A minibinder against the RecR Toprim domain

The starting design is a helical minibinder of 90 residues. It lays its third and fourth helices, and the loop leading into them, across a mostly helical face of the Toprim domain of recombination protein RecR from Anoxybacillus flavithermus.

Target sequence: SIICVVQDPKDVIAMEKMKEYNGLYHVLHGAISPMEGIGPEDIKIAELLRRLQDETVQEVILATNPNIEGEATAMYISRLLKPTGVKITRIAHGLP

Starting design: MTIDELIAALERARDSGDSDDAEAALEAFEDFLREQGVEDLEDVEPDPDFPYGAVLYLVRRYADEEGIEDPVRVAKVLIGYLKIFRELDQ

Backbone model:
Amino acid sequence: SIICVVQDPKDVIAMEKMKEYNGLYHVLHGAISPMEGIGPEDIKIAELLRRLQDETVQEVILATNPNIEGEATAMYISRLLKPTGVKITRIAHGLP
Amino acid sequence: MTIDELIAALERARDSGDSDDAEAALEAFEDFLREQGVEDLEDVEPDPDFPYGAVLYLVRRYADEEGIEDPVRVAKVLIGYLKIFRELDQ
């Protein structure tokens, strides 16, 4: 299966409107932001790792927002997941 | 210089509030990136194997969007992100 990672439940709706994706979603409920005191342990990254251990996931699409928080979150997850060998794809959504 | 030494220099500038020290630390970080093969510091594609160039680019873009011109404040933001990614290298 394929999991599309987003920051927030409203992003699921936005992604569905693109009509290009029909897979599963993982909602982080936030993004990494040192200025706000939000680290990787404060959002649902550990839960994402646990889902990937169910071994049916072939690709993770990182669809966090195209700003510093979202890009940093995407980079963090990319590095974290690299040892697992799962295919990782970054897409920019939201802003044109 | 190493990433640890660069972070320490940024921290010293943050703590002193000295804009010249912050500029010098930021320039040293840019030199470090160039030594690591990052040729275009103004349009860095994210690289999960070496994120520091993209981190600097994103922090500078954030500073522009927020109207942050003080290099001491830029260093403060950069330190926060650098430490997160440094922990993954451990």

The middle of the interface is hydrophobic. On binder helix 3, A54, L58 and Y62 cover target M75, E71, I68 and M35. On helix 4, V77, Y81, I84, F85 and L88 run from target M35 and P34 across to Y76 and R79. The binder loop rests P46 on target M75 and P48 on target S78, while binder D49 and D89 form salt bridges with target K82 and R79, respectively.

None of these binders was made or assayed; their structures and binding effects are all predictions. Each step applies replacements to the parent sequence, the best binder up to that point.

1. R61→V/Y81→V scores far below the starting design. The variant cannot be placed on the target with confidence, so there are no new contacts to inspect. In the parent, R61 only grazes the target, whereas Y81 lies among target P34, M35, I68 and A72. Valine cannot span that space, making the lost ring the likelier cause, although the two replacements are not separated.

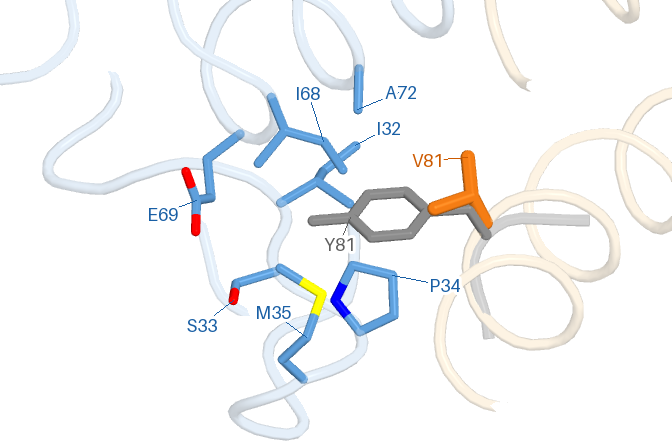
Y81→V, with the old side chain in gray, the new one in orange and target residues including P34, M35, I68 and A72 in blue. Throughout, dashed lines are the polar contacts of just the one model drawn; the discussion ignores those that don't recur across predictions.

2. With L58→Y/V59→F, predicted binding is greatly reduced. Y58 meets target I68 and E71 as the leucine does, and position 59 still only brushes target I68, so the contacts do not explain the drop. Two added rings may crowd helix 3, or the tyrosine hydroxyl may be costly to bury.

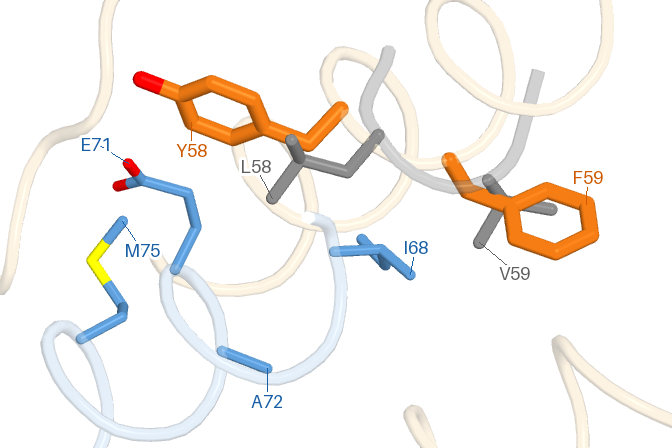
L58→Y/V59→F beside target I68, E71, A72 and M75.

3. L58→F/V59→A leaves predicted binding about unchanged, and the parent stays. F58 keeps target E71 and trades I68 for A72 and M75, while A59 makes no lasting contact. A ring can apparently be accommodated at 58, at least without a hydroxyl and with a small neighbor.

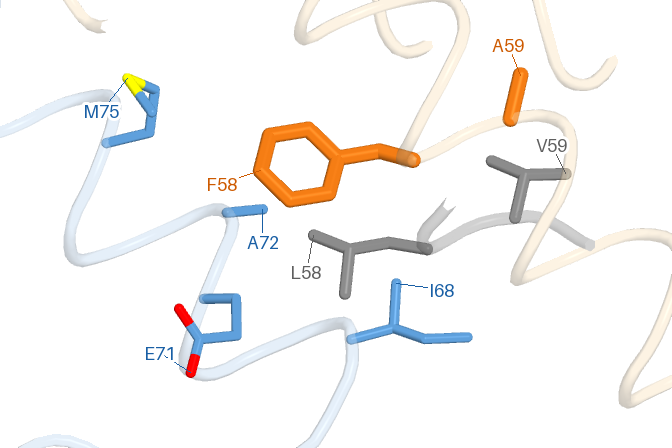
L58→F/V59→A beside target I68, E71, A72 and M75.

4. The predicted effect of Y62→L/G80→E is strongly negative. Y62 bridges target M35 and I68, but leucine reaches only I68. Binder E80 now presses against target P34, which the glycine hardly meets. Uncovering a methionine and setting a carboxylate against a nonpolar proline could each carry a cost.

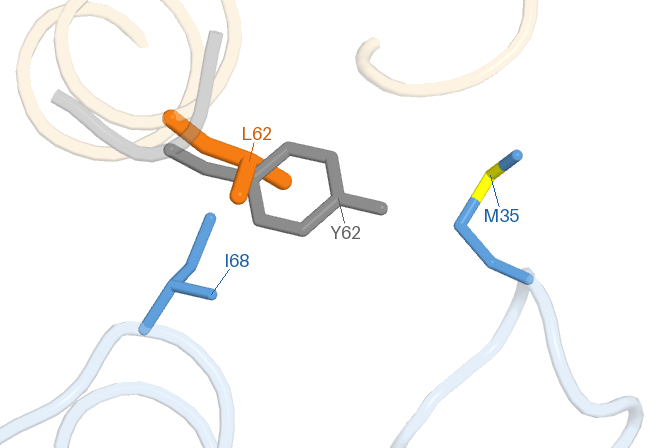
Y62→L with target M35 and I68.

5. D49→I/F85→I/L88→F is expected to be a much weaker binder. Position 49 loses its salt bridge to target K82, and I85 holds target M75 but gives up A72 and Y76. F88 adds target L80 to its contacts, while binder A54 comes away from target M75. The loss of both a charge pair and central packing probably outweighs that addition.

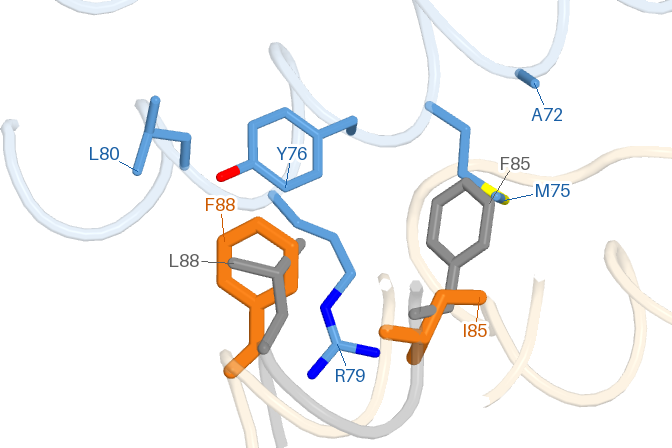
F85→I/L88→F against target A72, M75, Y76, R79 and L80.

6. R61→I/F85→I scores below the parent. I61 loses the arginine's light touch on the target, and I85 again retains only target M75. Seeing the same loss twice suggests that the phenylalanine ring provides reach that a shorter, branched side chain lacks, though neither step changes it alone.

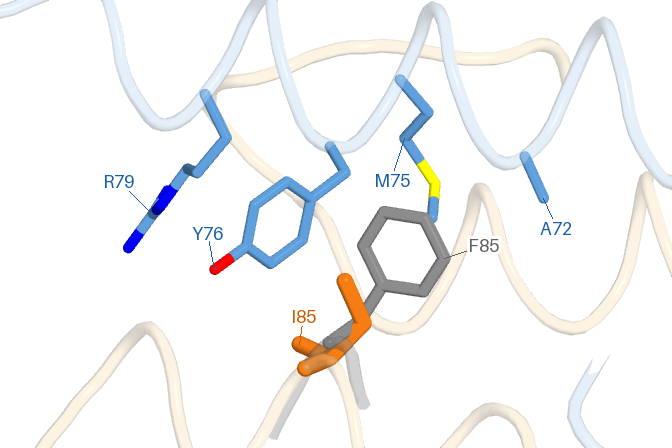
F85→I facing target A72, M75, Y76 and R79.

7. For P46→I/R61→Q, the predicted effect is roughly neutral, so the starting design remains the parent. Isoleucine sits on target M75 just as proline does, and Q61 gives up only glancing contacts with target P66, N67 and I68. Little changes at the interface, which fits the outcome.

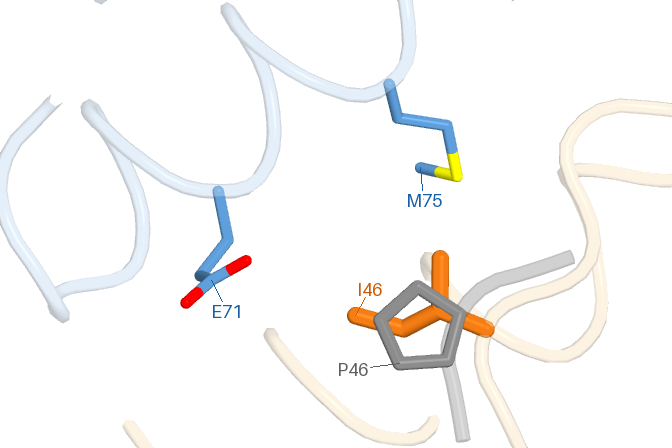
P46→I near target E71 and M75.

8. With L58→F/I84→V, predicted binding is improved, and both replacements enter the parent sequence. F58 again shifts from target I68 toward A72 and M75. V84 keeps target P40 and Y76 and meets I32 in place of P34. Since F58 brings no net gain in step 3, a better fit of the smaller valine is a reasonable inference, but the accompanying A59 there clouds the comparison.

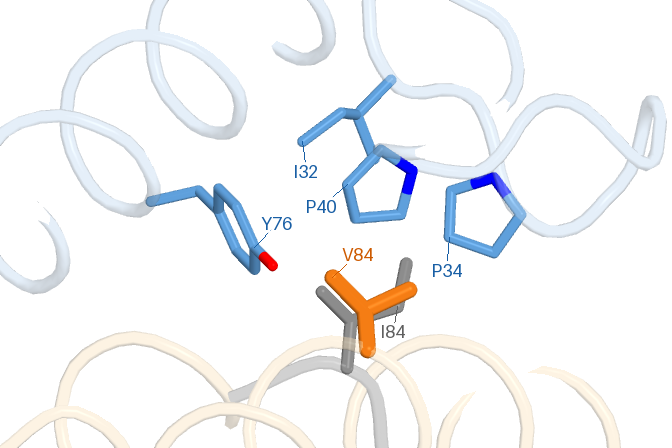
I84→V among target I32, P34, P40 and Y76.

9. P46→L/K76→N/E87→Q scores above the parent, and all three are carried forward. L46 settles on target M75, which the proline by now only skims, and Q87 gains a contact with target P40. N76 stays marginal to target M35, while binder P48 loses its backbone hydrogen bond to target R79. Added packing at both edges may account for the gain, and removing a negative charge near target E41 could also help.

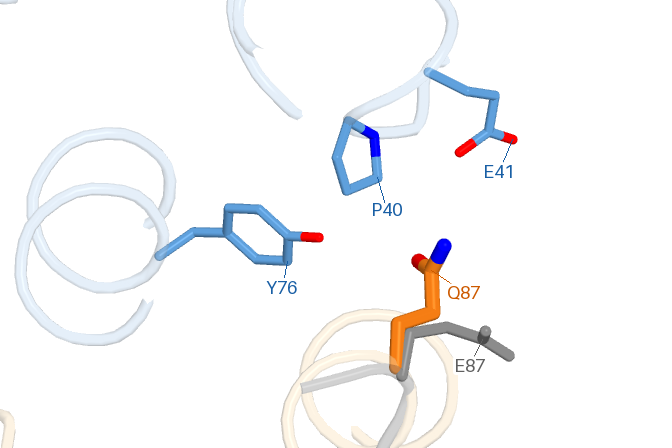
E87→Q near target P40, E41 and Y76.

10. F58→L/A63→L is expected to be a stronger binder and becomes the parent sequence. The restored L58 touches target E71 and A72, releasing I68 and M75, and position 63 has no stable target contact before or after. Elsewhere, binder L46 gains target E71, and binder P48 recovers its hydrogen bond to target R79. The smaller residue at 58 may let the loop settle, or L63 may support the binder's own fold.

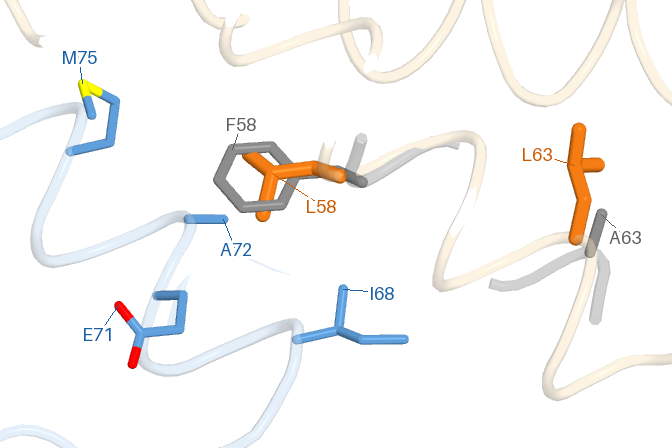
F58→L/A63→L with target I68, E71, A72 and M75.

11. Predicted binding is sharply reduced by A54→L/V84→L. L54 still meets target M75, and L84 keeps target I32, P40 and Y76 but loses P34. Helix 3 gains contacts through Y57 and L58, yet the loop loosens, with L46 leaving target E71 and P48 leaving target M75 and S78. Extra bulk at two close-fitting positions plausibly changes how the whole binder sits.

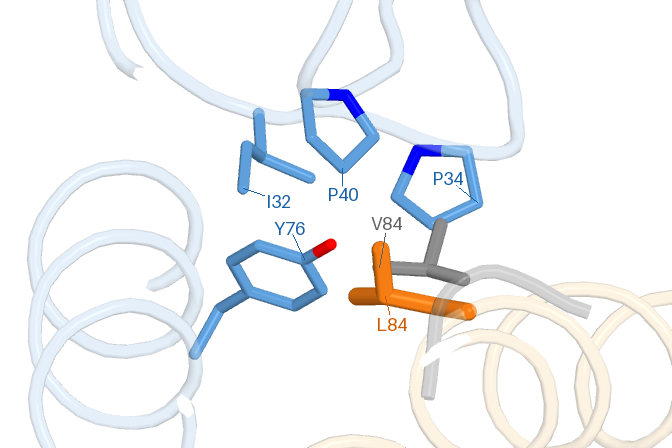
V84→L among target I32, P34, P40 and Y76.

12. L58→F/R61→H/D89→I scores far below the parent. F58 adds target I68 and M75, and H61 stays on target I68, although binder E65 loses it. I89 gives up a faint contact with target R79. The contacts explain little of so large a drop, particularly as F58 is tolerated earlier; replacing an acid near that arginine with an exposed hydrophobic group may contribute.

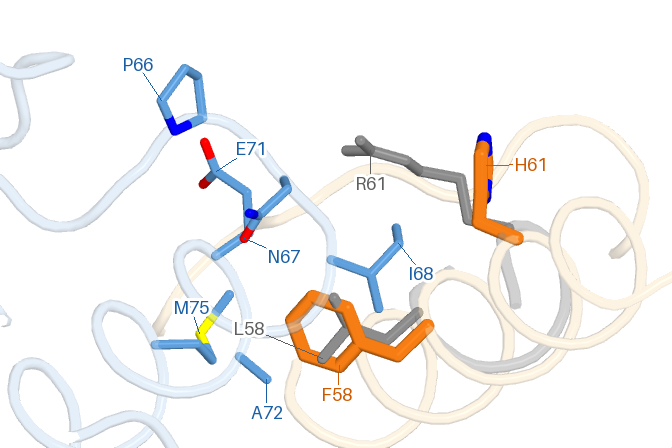
L58→F/R61→H beside target P66, N67, I68, E71, A72 and M75.

13. V77→Y/V84→L has a strongly negative predicted effect. Y77 remains on target M35, and L84 again loses target P34. Binder Y81 gains target I68 and A72, while binder R61 and L58, respectively, lose them. L84 is shared with step 11, which suggests that leucine's shape suits this site poorly, though in both cases a second residue also grows.

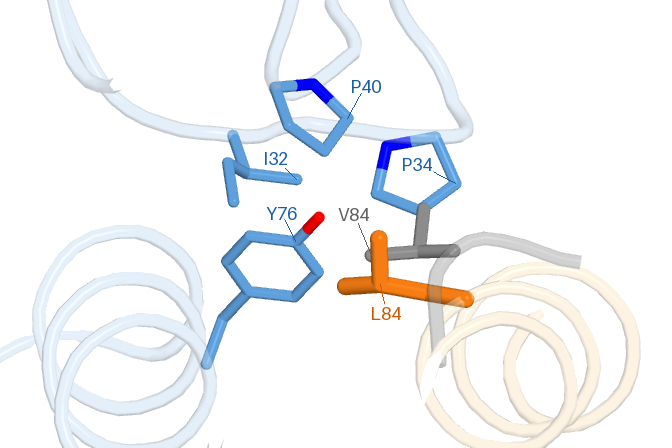
V84→L with target I32, P34, P40 and Y76 around it.

14. R61→E/L88→E is expected to be a weaker binder. E61 still lies against target I68, but E88 abandons the leucine's contacts with target Y76, R79 and L80. One might expect glutamate to pair with that arginine, yet no salt bridge appears. The patch seems to prefer a nonpolar partner.

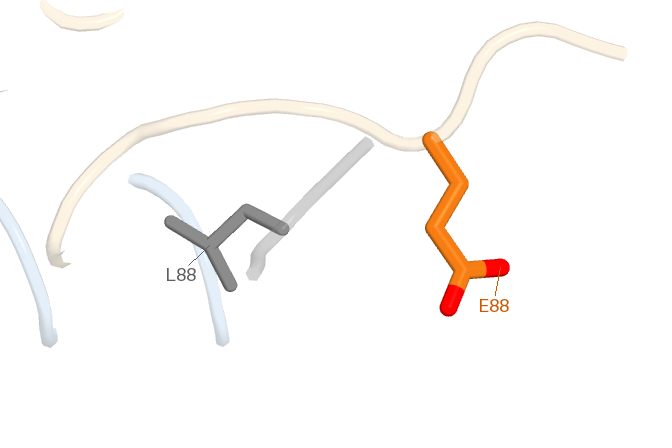
L88→E, with the old binder laid onto the new pose.

15. With D31→A/L46→P, predicted binding is reduced. Position 31, on binder helix 2, has no steady contact in either form. Proline keeps target M75 but loses E71, and binder P48 and A54 leave that methionine as Y57 and L58 move onto it. Binder Q87 gains a hydrogen bond to target Y76, which does not rescue the design. Poorer loop packing is the visible candidate, though A31 could affect the fold.

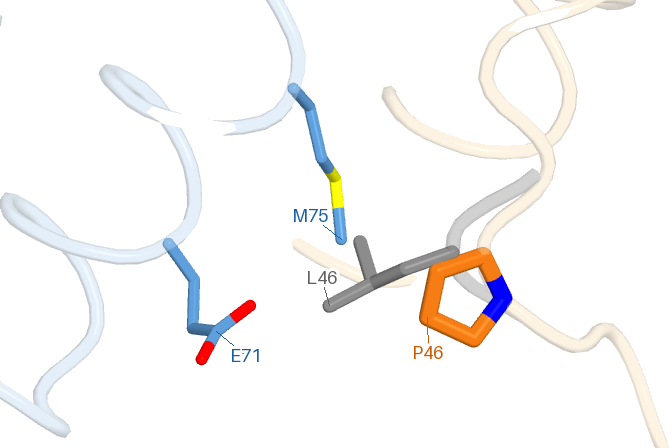
L46→P near target E71 and M75.

16. The predicted effect of L46→A/Q87→A is negative. A46 touches target M75 without reaching E71, A87 loses target P40, and binder P48 again slips off target M75. Both side chains that gain packing in step 9 are trimmed here, supporting the value of these edge contacts without showing which matters more.

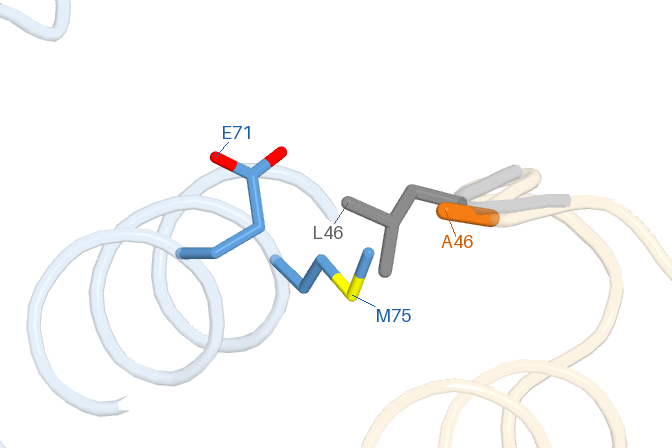
L46→A near target E71 and M75.

17. D49→P/Y81→R/L88→R scores far below the parent. No reliable pose emerges, so only the old contacts can guide the explanation. The replacements remove the acid paired with target K82, the ring on target P34 and the leucine on target Y76, R79 and L80. Arginine is probably a poor match for both packing sites, especially next to the positive charge of target R79.

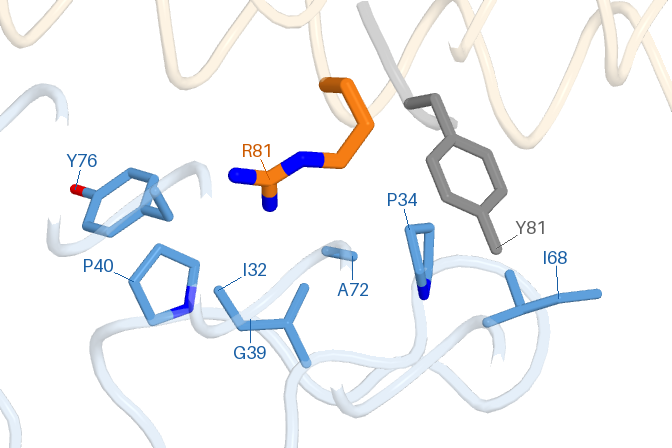
Y81→R, with the variant laid onto the earlier design's pose, among target residues including I32, P34, P40, I68, A72 and Y76.

18. L46→G/V77→Y is expected to be a weaker binder than the parent. G46 scarcely reaches target M75, and binder P48 shifts from that residue toward target R79. Y77 holds target M35, but binder Y62 loses it, and binder R61 loses target I68. Glycine may leave the loop too mobile, and the larger residue at 77 may compete with Y62.

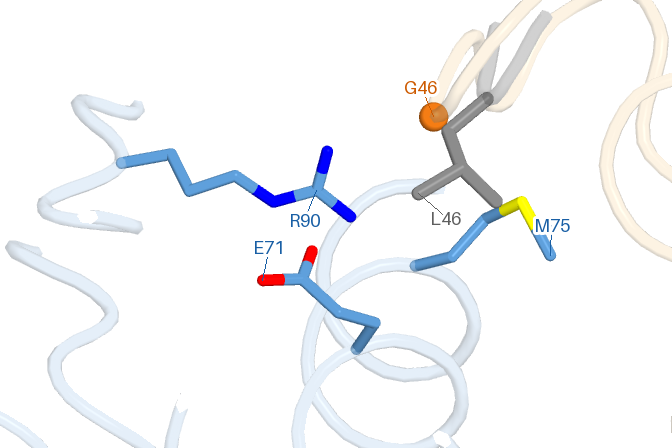
L46→G near target E71, M75 and R90.

The best design is the one from step 10, which scores far above the start and has a confidently predicted interface. It carries P46→L/A63→L/K76→N/I84→V/E87→Q, with position 58 returned to its original leucine.

Final design: MTIDELIAALERARDSGDSDDAEAALEAFEDFLREQGVEDLEDVELDPDFPYGAVLYLVRRYLDEEGIEDPVRVANVLIGYLKVFRQLDQ

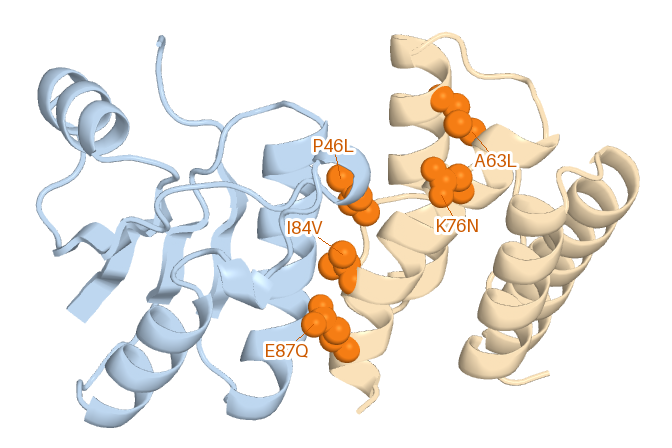
The final complex, with the target in pale blue, the binder in pale orange and side chains that differ from the start as orange spheres.

The predictions favor a closely fitted hydrophobic surface over target P34, M35, I68, A72, M75 and Y76. Because replacements always come in groups, the preference at each position is an inference. On the binder, aromatic Y62, Y81 and F85 appear to carry the center, with leucine at 88 covering target Y76, R79 and L80. Compact side chains are favored around them: alanine at 54, valine at 77 and 84, and leucine at 58, where phenylalanine is sometimes tolerated.

At the rim, the predictions favor leucine at 46 reaching target E71 and M75, neutral glutamine at 87 against target P40, an acid at 49 for target K82, and a loop that lets the P48 backbone hydrogen-bond to target R79. They disfavor shrinking the central rings or L46, putting charges at 81 or 88, and adding bulk at 54, 77 or 84.